Reshaping a minibinder for a heavy metal-associated domain

An arginine on a loop near the target's C-terminus lies beside a patch of beta sheet bearing two more arginines and a histidine. The target is a heavy metal-associated domain-containing protein from Ferrovibrio sp., and a 93-residue minibinder meets it mainly through helices 1 and 2. All structures and binding outcomes here are computed, not measured.

Target sequence: MLRIFVQNMTCGGCEKKIREGLSGIAGVEGVTVDRSQKRVHVVGPATEEEVIEIIKALGFSAEVLPARGSD

Starting binder: SPSKADATYDEMDDLLSKIAKLAPENGQDVAAIAASTDKVFDMPIAERKKALPKLRDDLLALIDKIDNPKVKALKPEAKKLAKKMIEAVEEES

In silico complex, binder last:
Amino acid sequence: MLRIFVQNMTCGGCEKKIREGLSGIAGVEGVTVDRSQKRVHVVGPATEEEVIEIIKALGFSAEVLPARGSD
Amino acid sequence: SPSKADATYDEMDDLLSKIAKLAPENGQDVAAIAASTDKVFDMPIAERKKALPKLRDDLLALIDKIDNPKVKALKPEAKKLAKKMIEAVEEES
Repeated sequence: MLRIFVQNMTCGGCEKKIREGLSGIAGVEGVTVDRSQKRVHVVGPATEEEVIEIIKALGFSAEVLPARGSD
Repeated sequence: SPSKADATYDEMDDLLSKIAKLAPENGQDVAAIAASTDKVFDMPIAERKKALPKLRDDLLALIDKIDNPKVKALKPEAKKLAKKMIEAVEEES
């Protein structure tokens, strides 16, 4: 499961644009977009690189969030 | 080192990933629980303590909803993890 931070997800239409763009990809079985947290969760076999590339192509930044409990 | 609460977040992430792999048709339901988990763990400890029982109930309901024996077999692990999450918050509060 991928957690992605999108720093420039600041507009009311940004959530829909990202959600619709990702929902069209093979290997995305679930997606949530939360503007208040600037976070995207992606469930499915789609690769980290594929997801990041699409978010960037939509005009947004994309950074994969690390696990909270790692050293 | 990371807090016990942060370690339970990673255990939750692992559990949700197992469920998604076993039941890909429920990927959107898993993504919803993942988003709720993030919101709960971003709360101050006092608010998190109040929100964790609902997160637990939502996780267990998802497992019960999925008609897959391998997912249902994860229910004891899910119950143990929910208990660990609540105990970790009680120790920090």

Every mutation is in the binder. Each mutant is compared with the working design, the best so far, and replaces it only if predicted to bind better.

Problem: What does A34S do in helix 2?

Solution: The mutant is predicted to bind worse. Alanine rests against target Met1 and His41; serine keeps the first contact and hydrogen-bonds to the histidine instead. Nonpolar packing may be worth more here than a hydroxyl that must shed water.

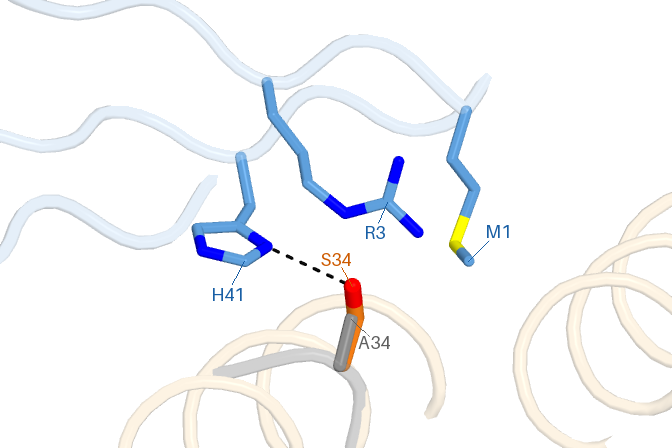
A34S near target Met1, Arg3 and His41, with the old side chain gray, the new one orange and target residues blue. Each close-up shows one of several predicted models, with close polar atoms joined by dashes; the text goes by what most predictions agree on, which may be fewer bonds.

Problem: How does Q28E+D38S+D42E fare, all in helix 2?

Solution: Predicted binding is far worse, with no reliable placement. Binder Gln28 had hydrogen-bonded to the target backbone, Asp38 had engaged target Arg39 and His41, and Asp42 had paired with target Arg39 and Arg68. Disturbing any of these could be responsible.

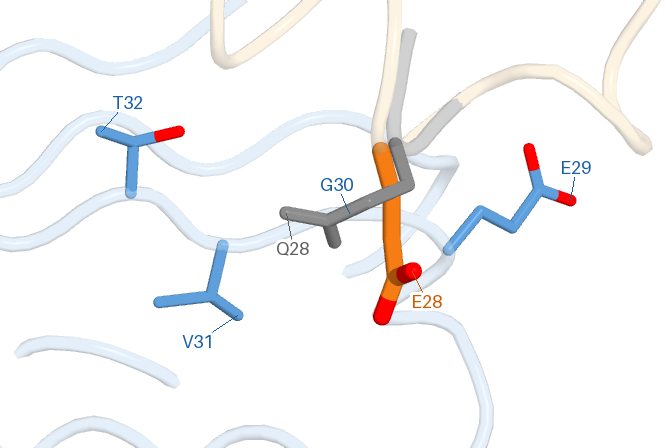
Q28E with target Glu29, Gly30, Val31 and Thr32.

Problem: What follows from E11Q+A32D?

Solution: This mutant is predicted to bind better and becomes the working design. Binder position 11, in helix 1, makes no lasting contact, and position 32, in helix 2, only grazes target Thr32 before and after. The contacts do not explain the gain.

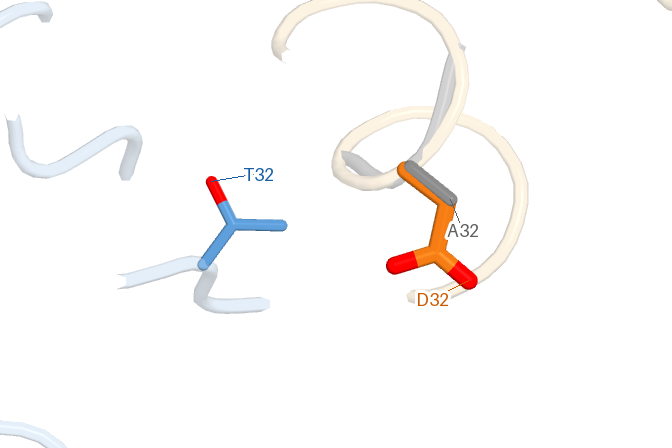
A32D beside target Thr32.

Problem: What about S1A+P24K+D42S?

Solution: It is predicted to bind far worse. In the binder's loops, Ala1 has no stable contact and Lys24 leans on target Glu29. Binder Ser42 keeps a hydrogen bond to target Gln37 but loses the salt bridges to Arg39 and Arg68, a plausible though unisolated cause.

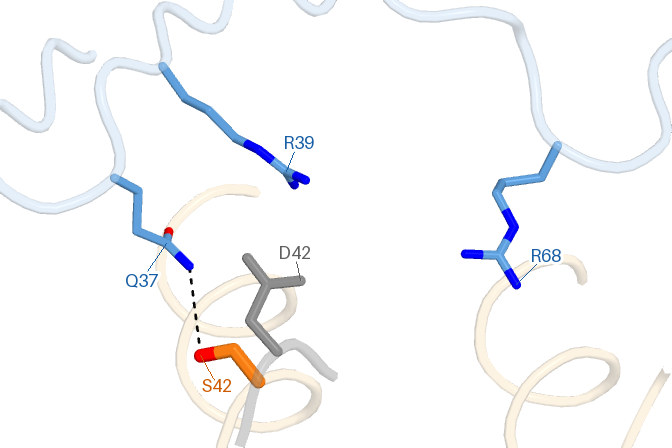
D42S with target Gln37, Arg39 and Arg68.

Problem: How does helix 2 respond to D38P?

Solution: The mutant is predicted to bind better and is carried forward. Proline lies against target Arg39, giving up aspartate's salt bridge there and its hydrogen bond to His41. Binder Asp10 and Asp13 gain packing against target Arg68 and Met1, respectively, so a closer fit of helix 1 may compensate.

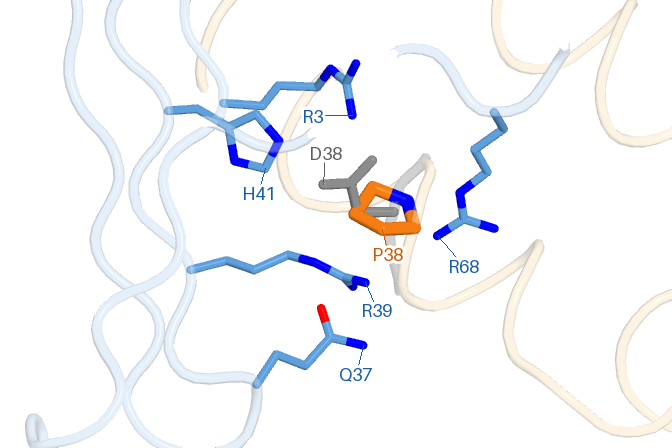
D38P among target Arg3, Gln37, Arg39, His41 and Arg68.

Problem: What happens with A20K+D32Y+F41N?

Solution: Modelled binding is far worse, and the pose is uncertain. The three original residues touched the target only lightly. Lysine might crowd the space near target Glu29 and Val43, but the old contacts settle little.

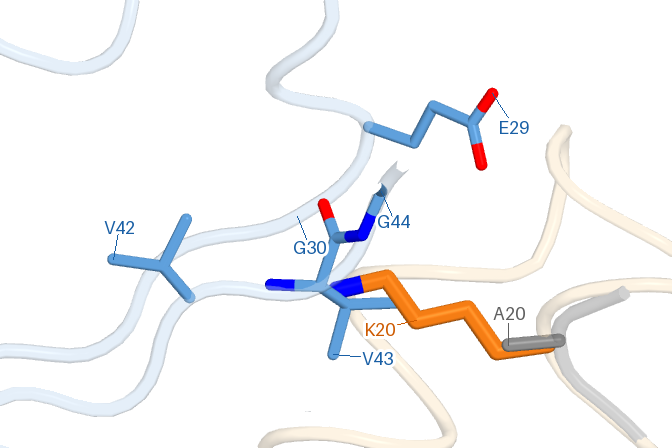
A20K overlaid on the earlier pose, with target Glu29, Gly30, Val42, Val43 and Gly44.

Problem: Where does D6F+V30P+A31D lead?

Solution: It is predicted to bind far worse, without a dependable pose. Binder Asp6 had touched target Arg68, while binder Val30 and Ala31 covered target Val43, Gly30 and Val31. Proline may distort helix 2 here, and aspartate may bury a charge.

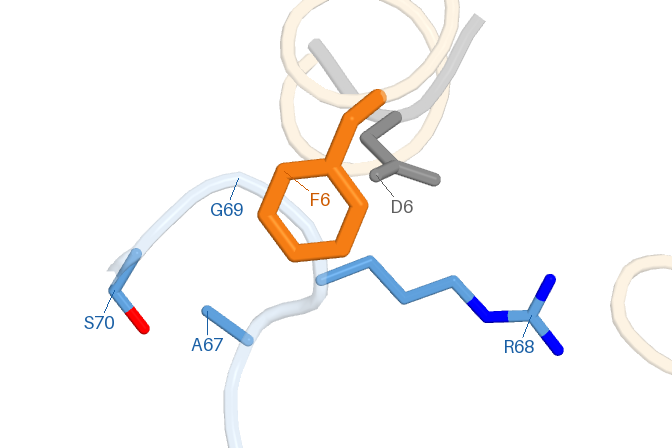
D6F overlaid on the earlier pose, with target Ala67, Arg68, Gly69 and Ser70.

Problem: What does P38N+K39I do in helix 2?

Solution: Predicted binding is far worse, and no clear arrangement emerges. Binder Pro38 had rested on target Arg39, and binder Lys39 had formed a salt bridge with target Asp34. Isoleucine cannot pair charges, though either mutation could be at fault.

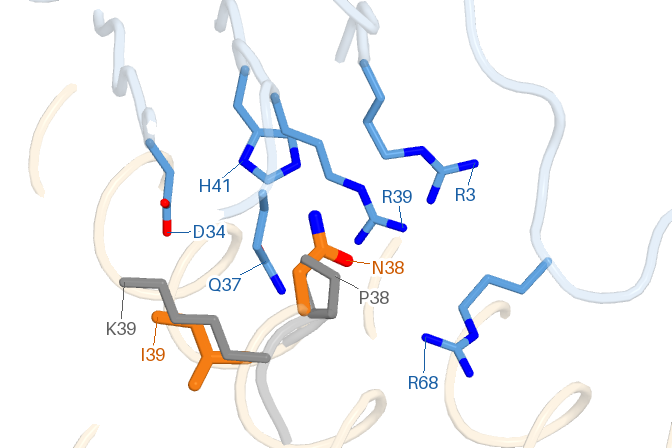
P38N+K39I with target Arg3, Asp34, Gln37, Arg39, His41 and Arg68.

Problem: How does D6N+A31L+A34Q compare?

Solution: The mutant is predicted to bind far worse and cannot be placed reliably. Besides removing a charge near target Arg68, it enlarges two alanines that lie against target Gly30, Val31, Met1 and His41. That bulk may hold helix 2 off the sheet.

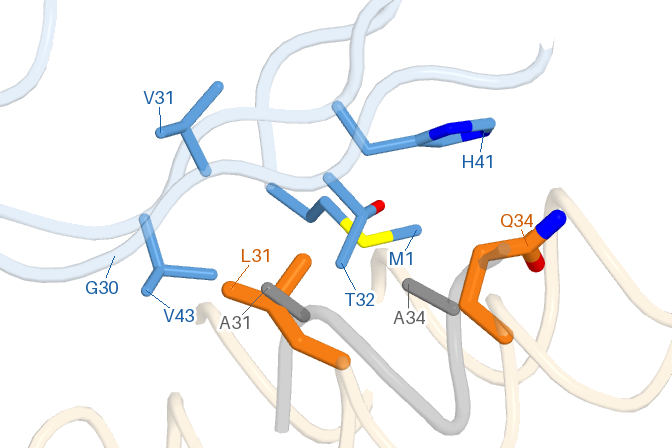
A31L+A34Q with target Met1, Gly30, Val31, Thr32, His41 and Val43.

Problem: What comes of Y9A+P38D+D42N?

Solution: It is predicted to bind better, and all three mutations are kept. Binder Ala9 loses tyrosine's contact with target Arg3 but gains a backbone hydrogen bond to Arg68. Binder Asn42 trades two salt bridges for a hydrogen bond to target Gln37. The restored Asp38 hydrogen-bonds to target His41 and now pairs with target Arg3 and Arg68, the latter also gaining salt bridges from binder Asp10 and Asp13. Removing the ring may let these acids gather around the arginine, but no mutation is tested alone.

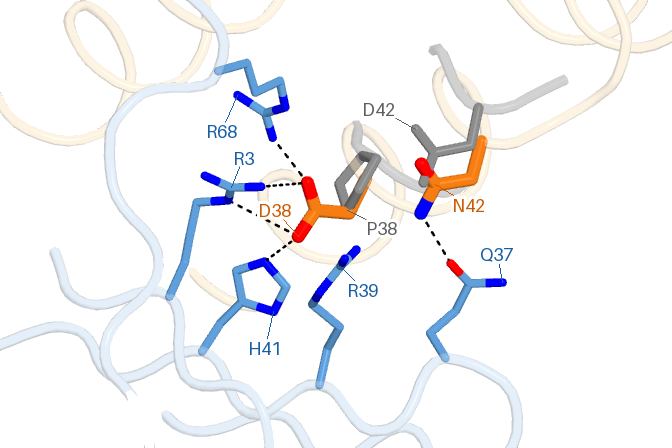
P38D+D42N with target Arg3, Gln37, Arg39, His41 and Arg68.

Problem: What is the effect of A9S+A46E+R56K?

Solution: Predicted binding is about the same, so the working design stays. Binder Ser9 adds a hydrogen bond to target Arg68 without evident benefit, and the two helix 3 positions make no lasting target contact.

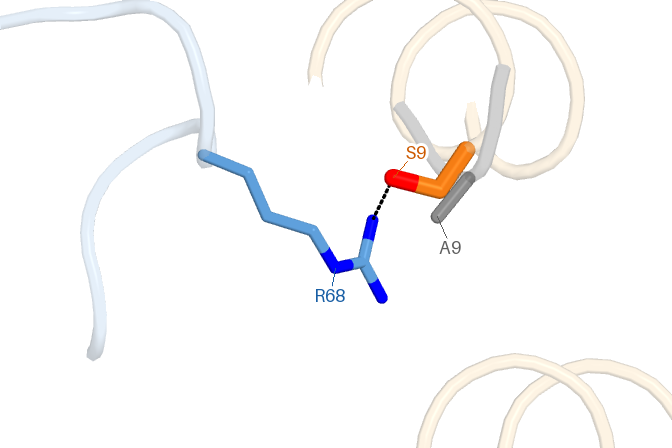
A9S beside target Arg68.

Problem: How does D38A+N42Q fare?

Solution: This pair is predicted to bind far worse. Glutamine still hydrogen-bonds to target Gln37, but alanine merely touches target Arg39, losing the links to Arg3, Arg68 and His41. Binder Ala9 also loses its backbone hydrogen bond. The missing carboxylate probably matters in this arrangement, although proline served earlier, when binder position 42 was acidic.

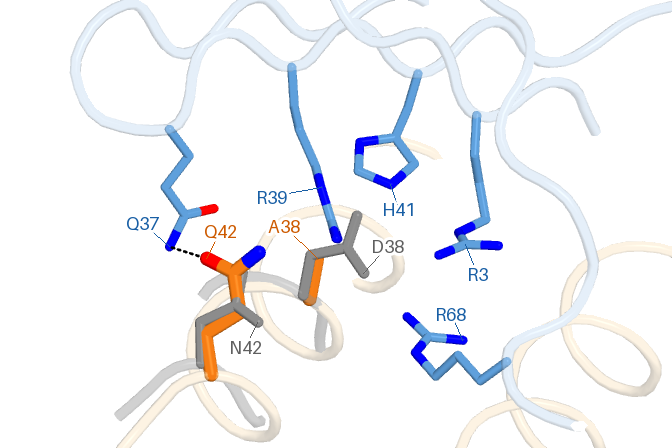
D38A+N42Q with target Arg3, Gln37, Arg39, His41 and Arg68.

Problem: What does K70E do in helix 4?

Solution: Expected binding is essentially unchanged, and the mutation is dropped. Neither side chain steadily contacts the target, so the charge reversal is probably too remote to matter.

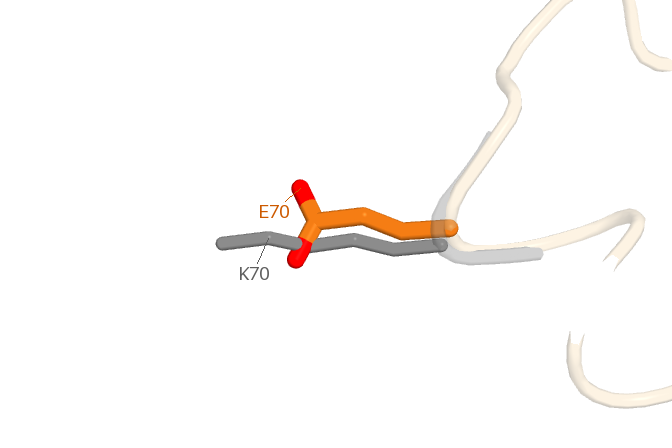
K70E, with no target residue close enough to draw.

Problem: What about D6G+P24A+K39N?

Solution: It is predicted to bind far worse, with no settled pose. The mutations remove a side chain resting on target Arg68, a loop proline near target Glu29, and the charge partner of target Asp34. Glycine may also loosen helix 1.

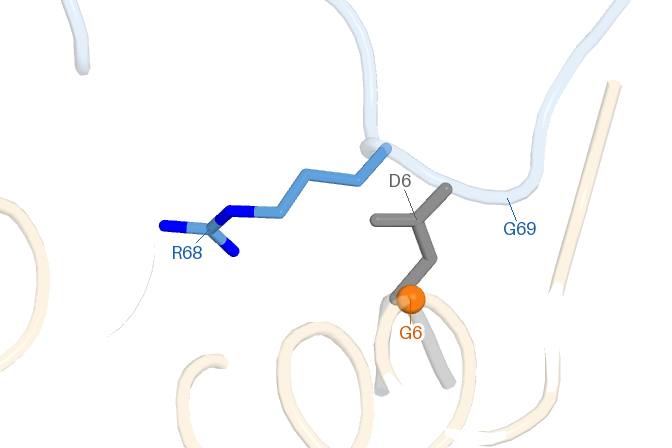
D6G overlaid on the earlier pose, with target Arg68 and Gly69.

Problem: What follows from A9L+P24K+Q28E?

Solution: The mutant is predicted to bind worse. Binder Leu9 keeps alanine's contacts and Lys24 settles against target Glu29, but binder Glu28 loses the backbone hydrogen bond to that residue. Repulsion between the glutamates may outweigh new backbone hydrogen bonds to target Thr32.

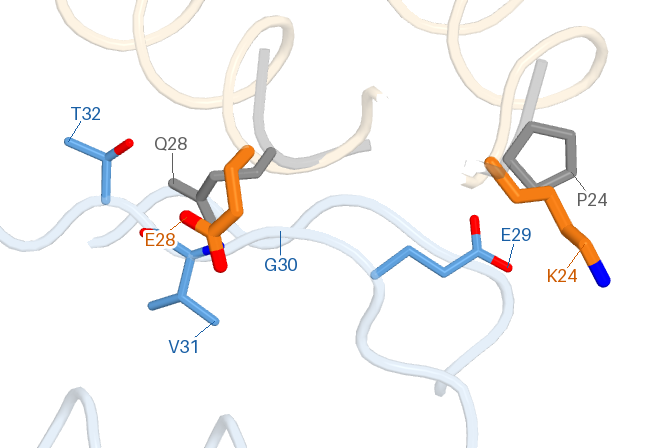
Q28E+P24K with target Glu29, Gly30, Val31 and Thr32.

Problem: How does P2Y+A9Q compare?

Solution: Predicted binding is far worse. Tyrosine, in the binder's opening loop, touches target Arg68 as well as Gly69, and glutamine replaces the backbone hydrogen bond to that arginine with a side-chain one. Binder Asp10 and Asp13 lose their salt bridges to it, suggesting that the newcomers displace more valuable partners.

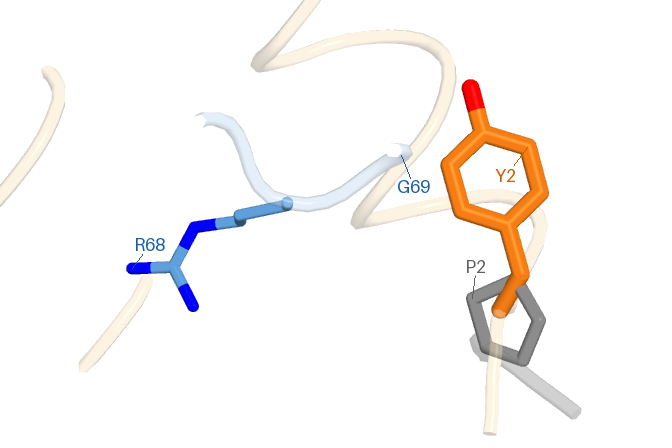
P2Y with target Arg68 and Gly69.

Problem: What happens with D10I+V30P+D38L?

Solution: It is predicted to bind far worse, and its placement is unresolved. Two acids that paired with target Arg68 become hydrophobic, probably leaving that charge poorly satisfied. Proline also replaces the valine that covered target Val43.

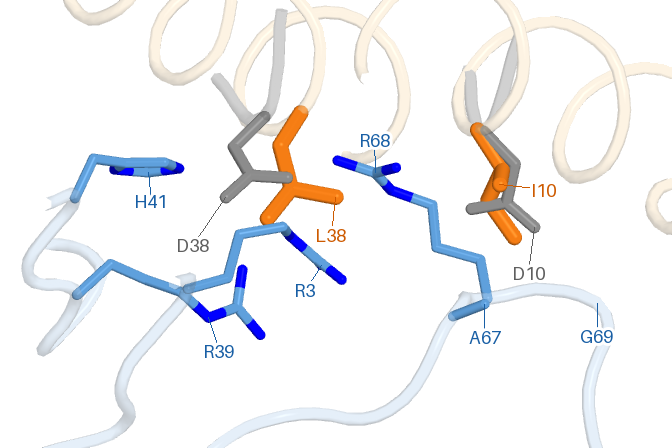
D38L+D10I overlaid on the earlier pose, with target Arg3, Arg39, His41, Ala67, Arg68 and Gly69.

Problem: Where does P24A+G27L+A31M lead?

Solution: Modelled binding is far worse, with no trustworthy pose. Binder Pro24 and Gly27 had skimmed the target around Glu29, while binder Ala31 fitted against target Gly30, Val31 and Val43. Leucine and methionine may be too large for so close an approach.

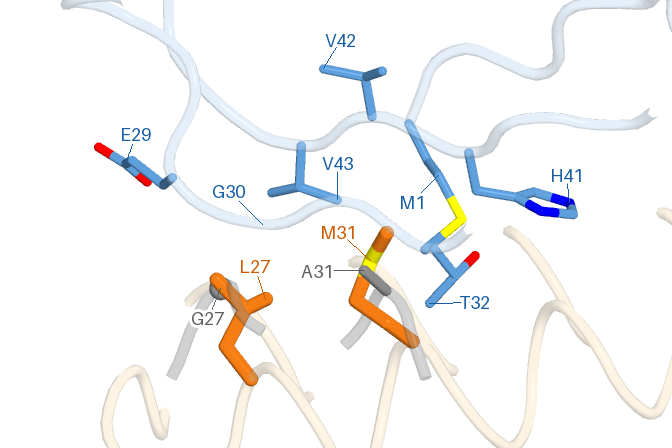
A31M+G27L with target Met1, Glu29, Gly30, Thr32, His41, Val42 and Val43.

Problem: What does A9W do in helix 1?

Solution: It is predicted to bind about as well and is not kept. Tryptophan preserves alanine's contacts with target Arg68, which binder Phe41 now also touches, while binder Lys39 loses its salt bridge to target Asp34. A large ring is tolerated, so smallness at position 9 cannot by itself explain the earlier gain.

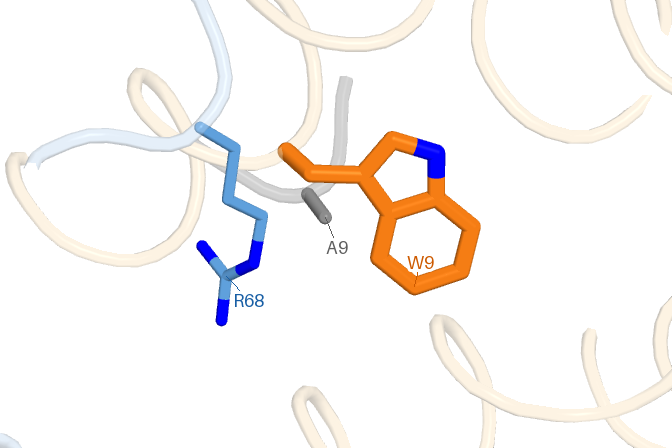
A9W beside target Arg68.

The best design overall carries Y9A+E11Q+A32D+D42N and is predicted to bind far better than the start.

Final binder: SPSKADATADQMDDLLSKIAKLAPENGQDVADIAASTDKVFNMPIAERKKALPKLRDDLLALIDKIDNPKVKALKPEAKKLAKKMIEAVEEES

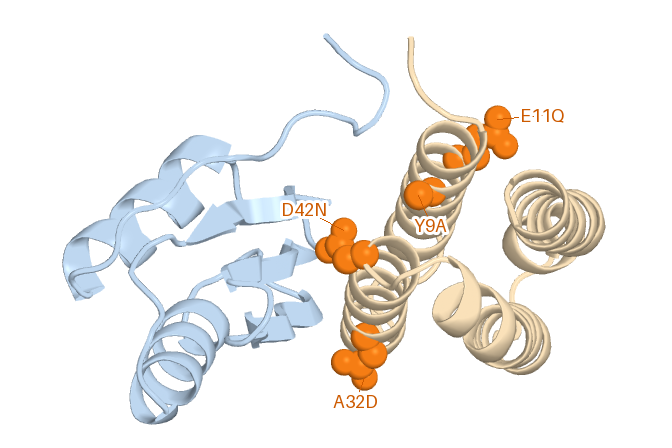
The final complex, target pale blue and binder pale orange, with side chains that differ from the start as orange spheres.

The predictions favor a cluster of acids facing the target's arginines: binder Asp10, Asp13 and Asp38 around target Arg68, with the latter two also reaching target Arg3 and Asp38 hydrogen-bonding to target His41. Alongside them, binder Asp6 rests on that first arginine, Asn42 offers a polar partner to target Gln37, and Lys39 pairs with target Asp34, a bridge that appears dispensable. Binder position 9 accepts small or large side chains in mutants that keep its backbone hydrogen bond and the neighboring salt bridges.

Against the sheet, the predictions favor neutral Gln28 on the binder for backbone hydrogen bonding, and compact, nonpolar Val30, Ala31 and Ala34 for close packing. They disfavor a hydroxyl at binder position 34 and, judging only from combined mutations, bulk or charge at 31, an acid at 28, proline at 30, and changes that strip target Arg68 of its acidic partners.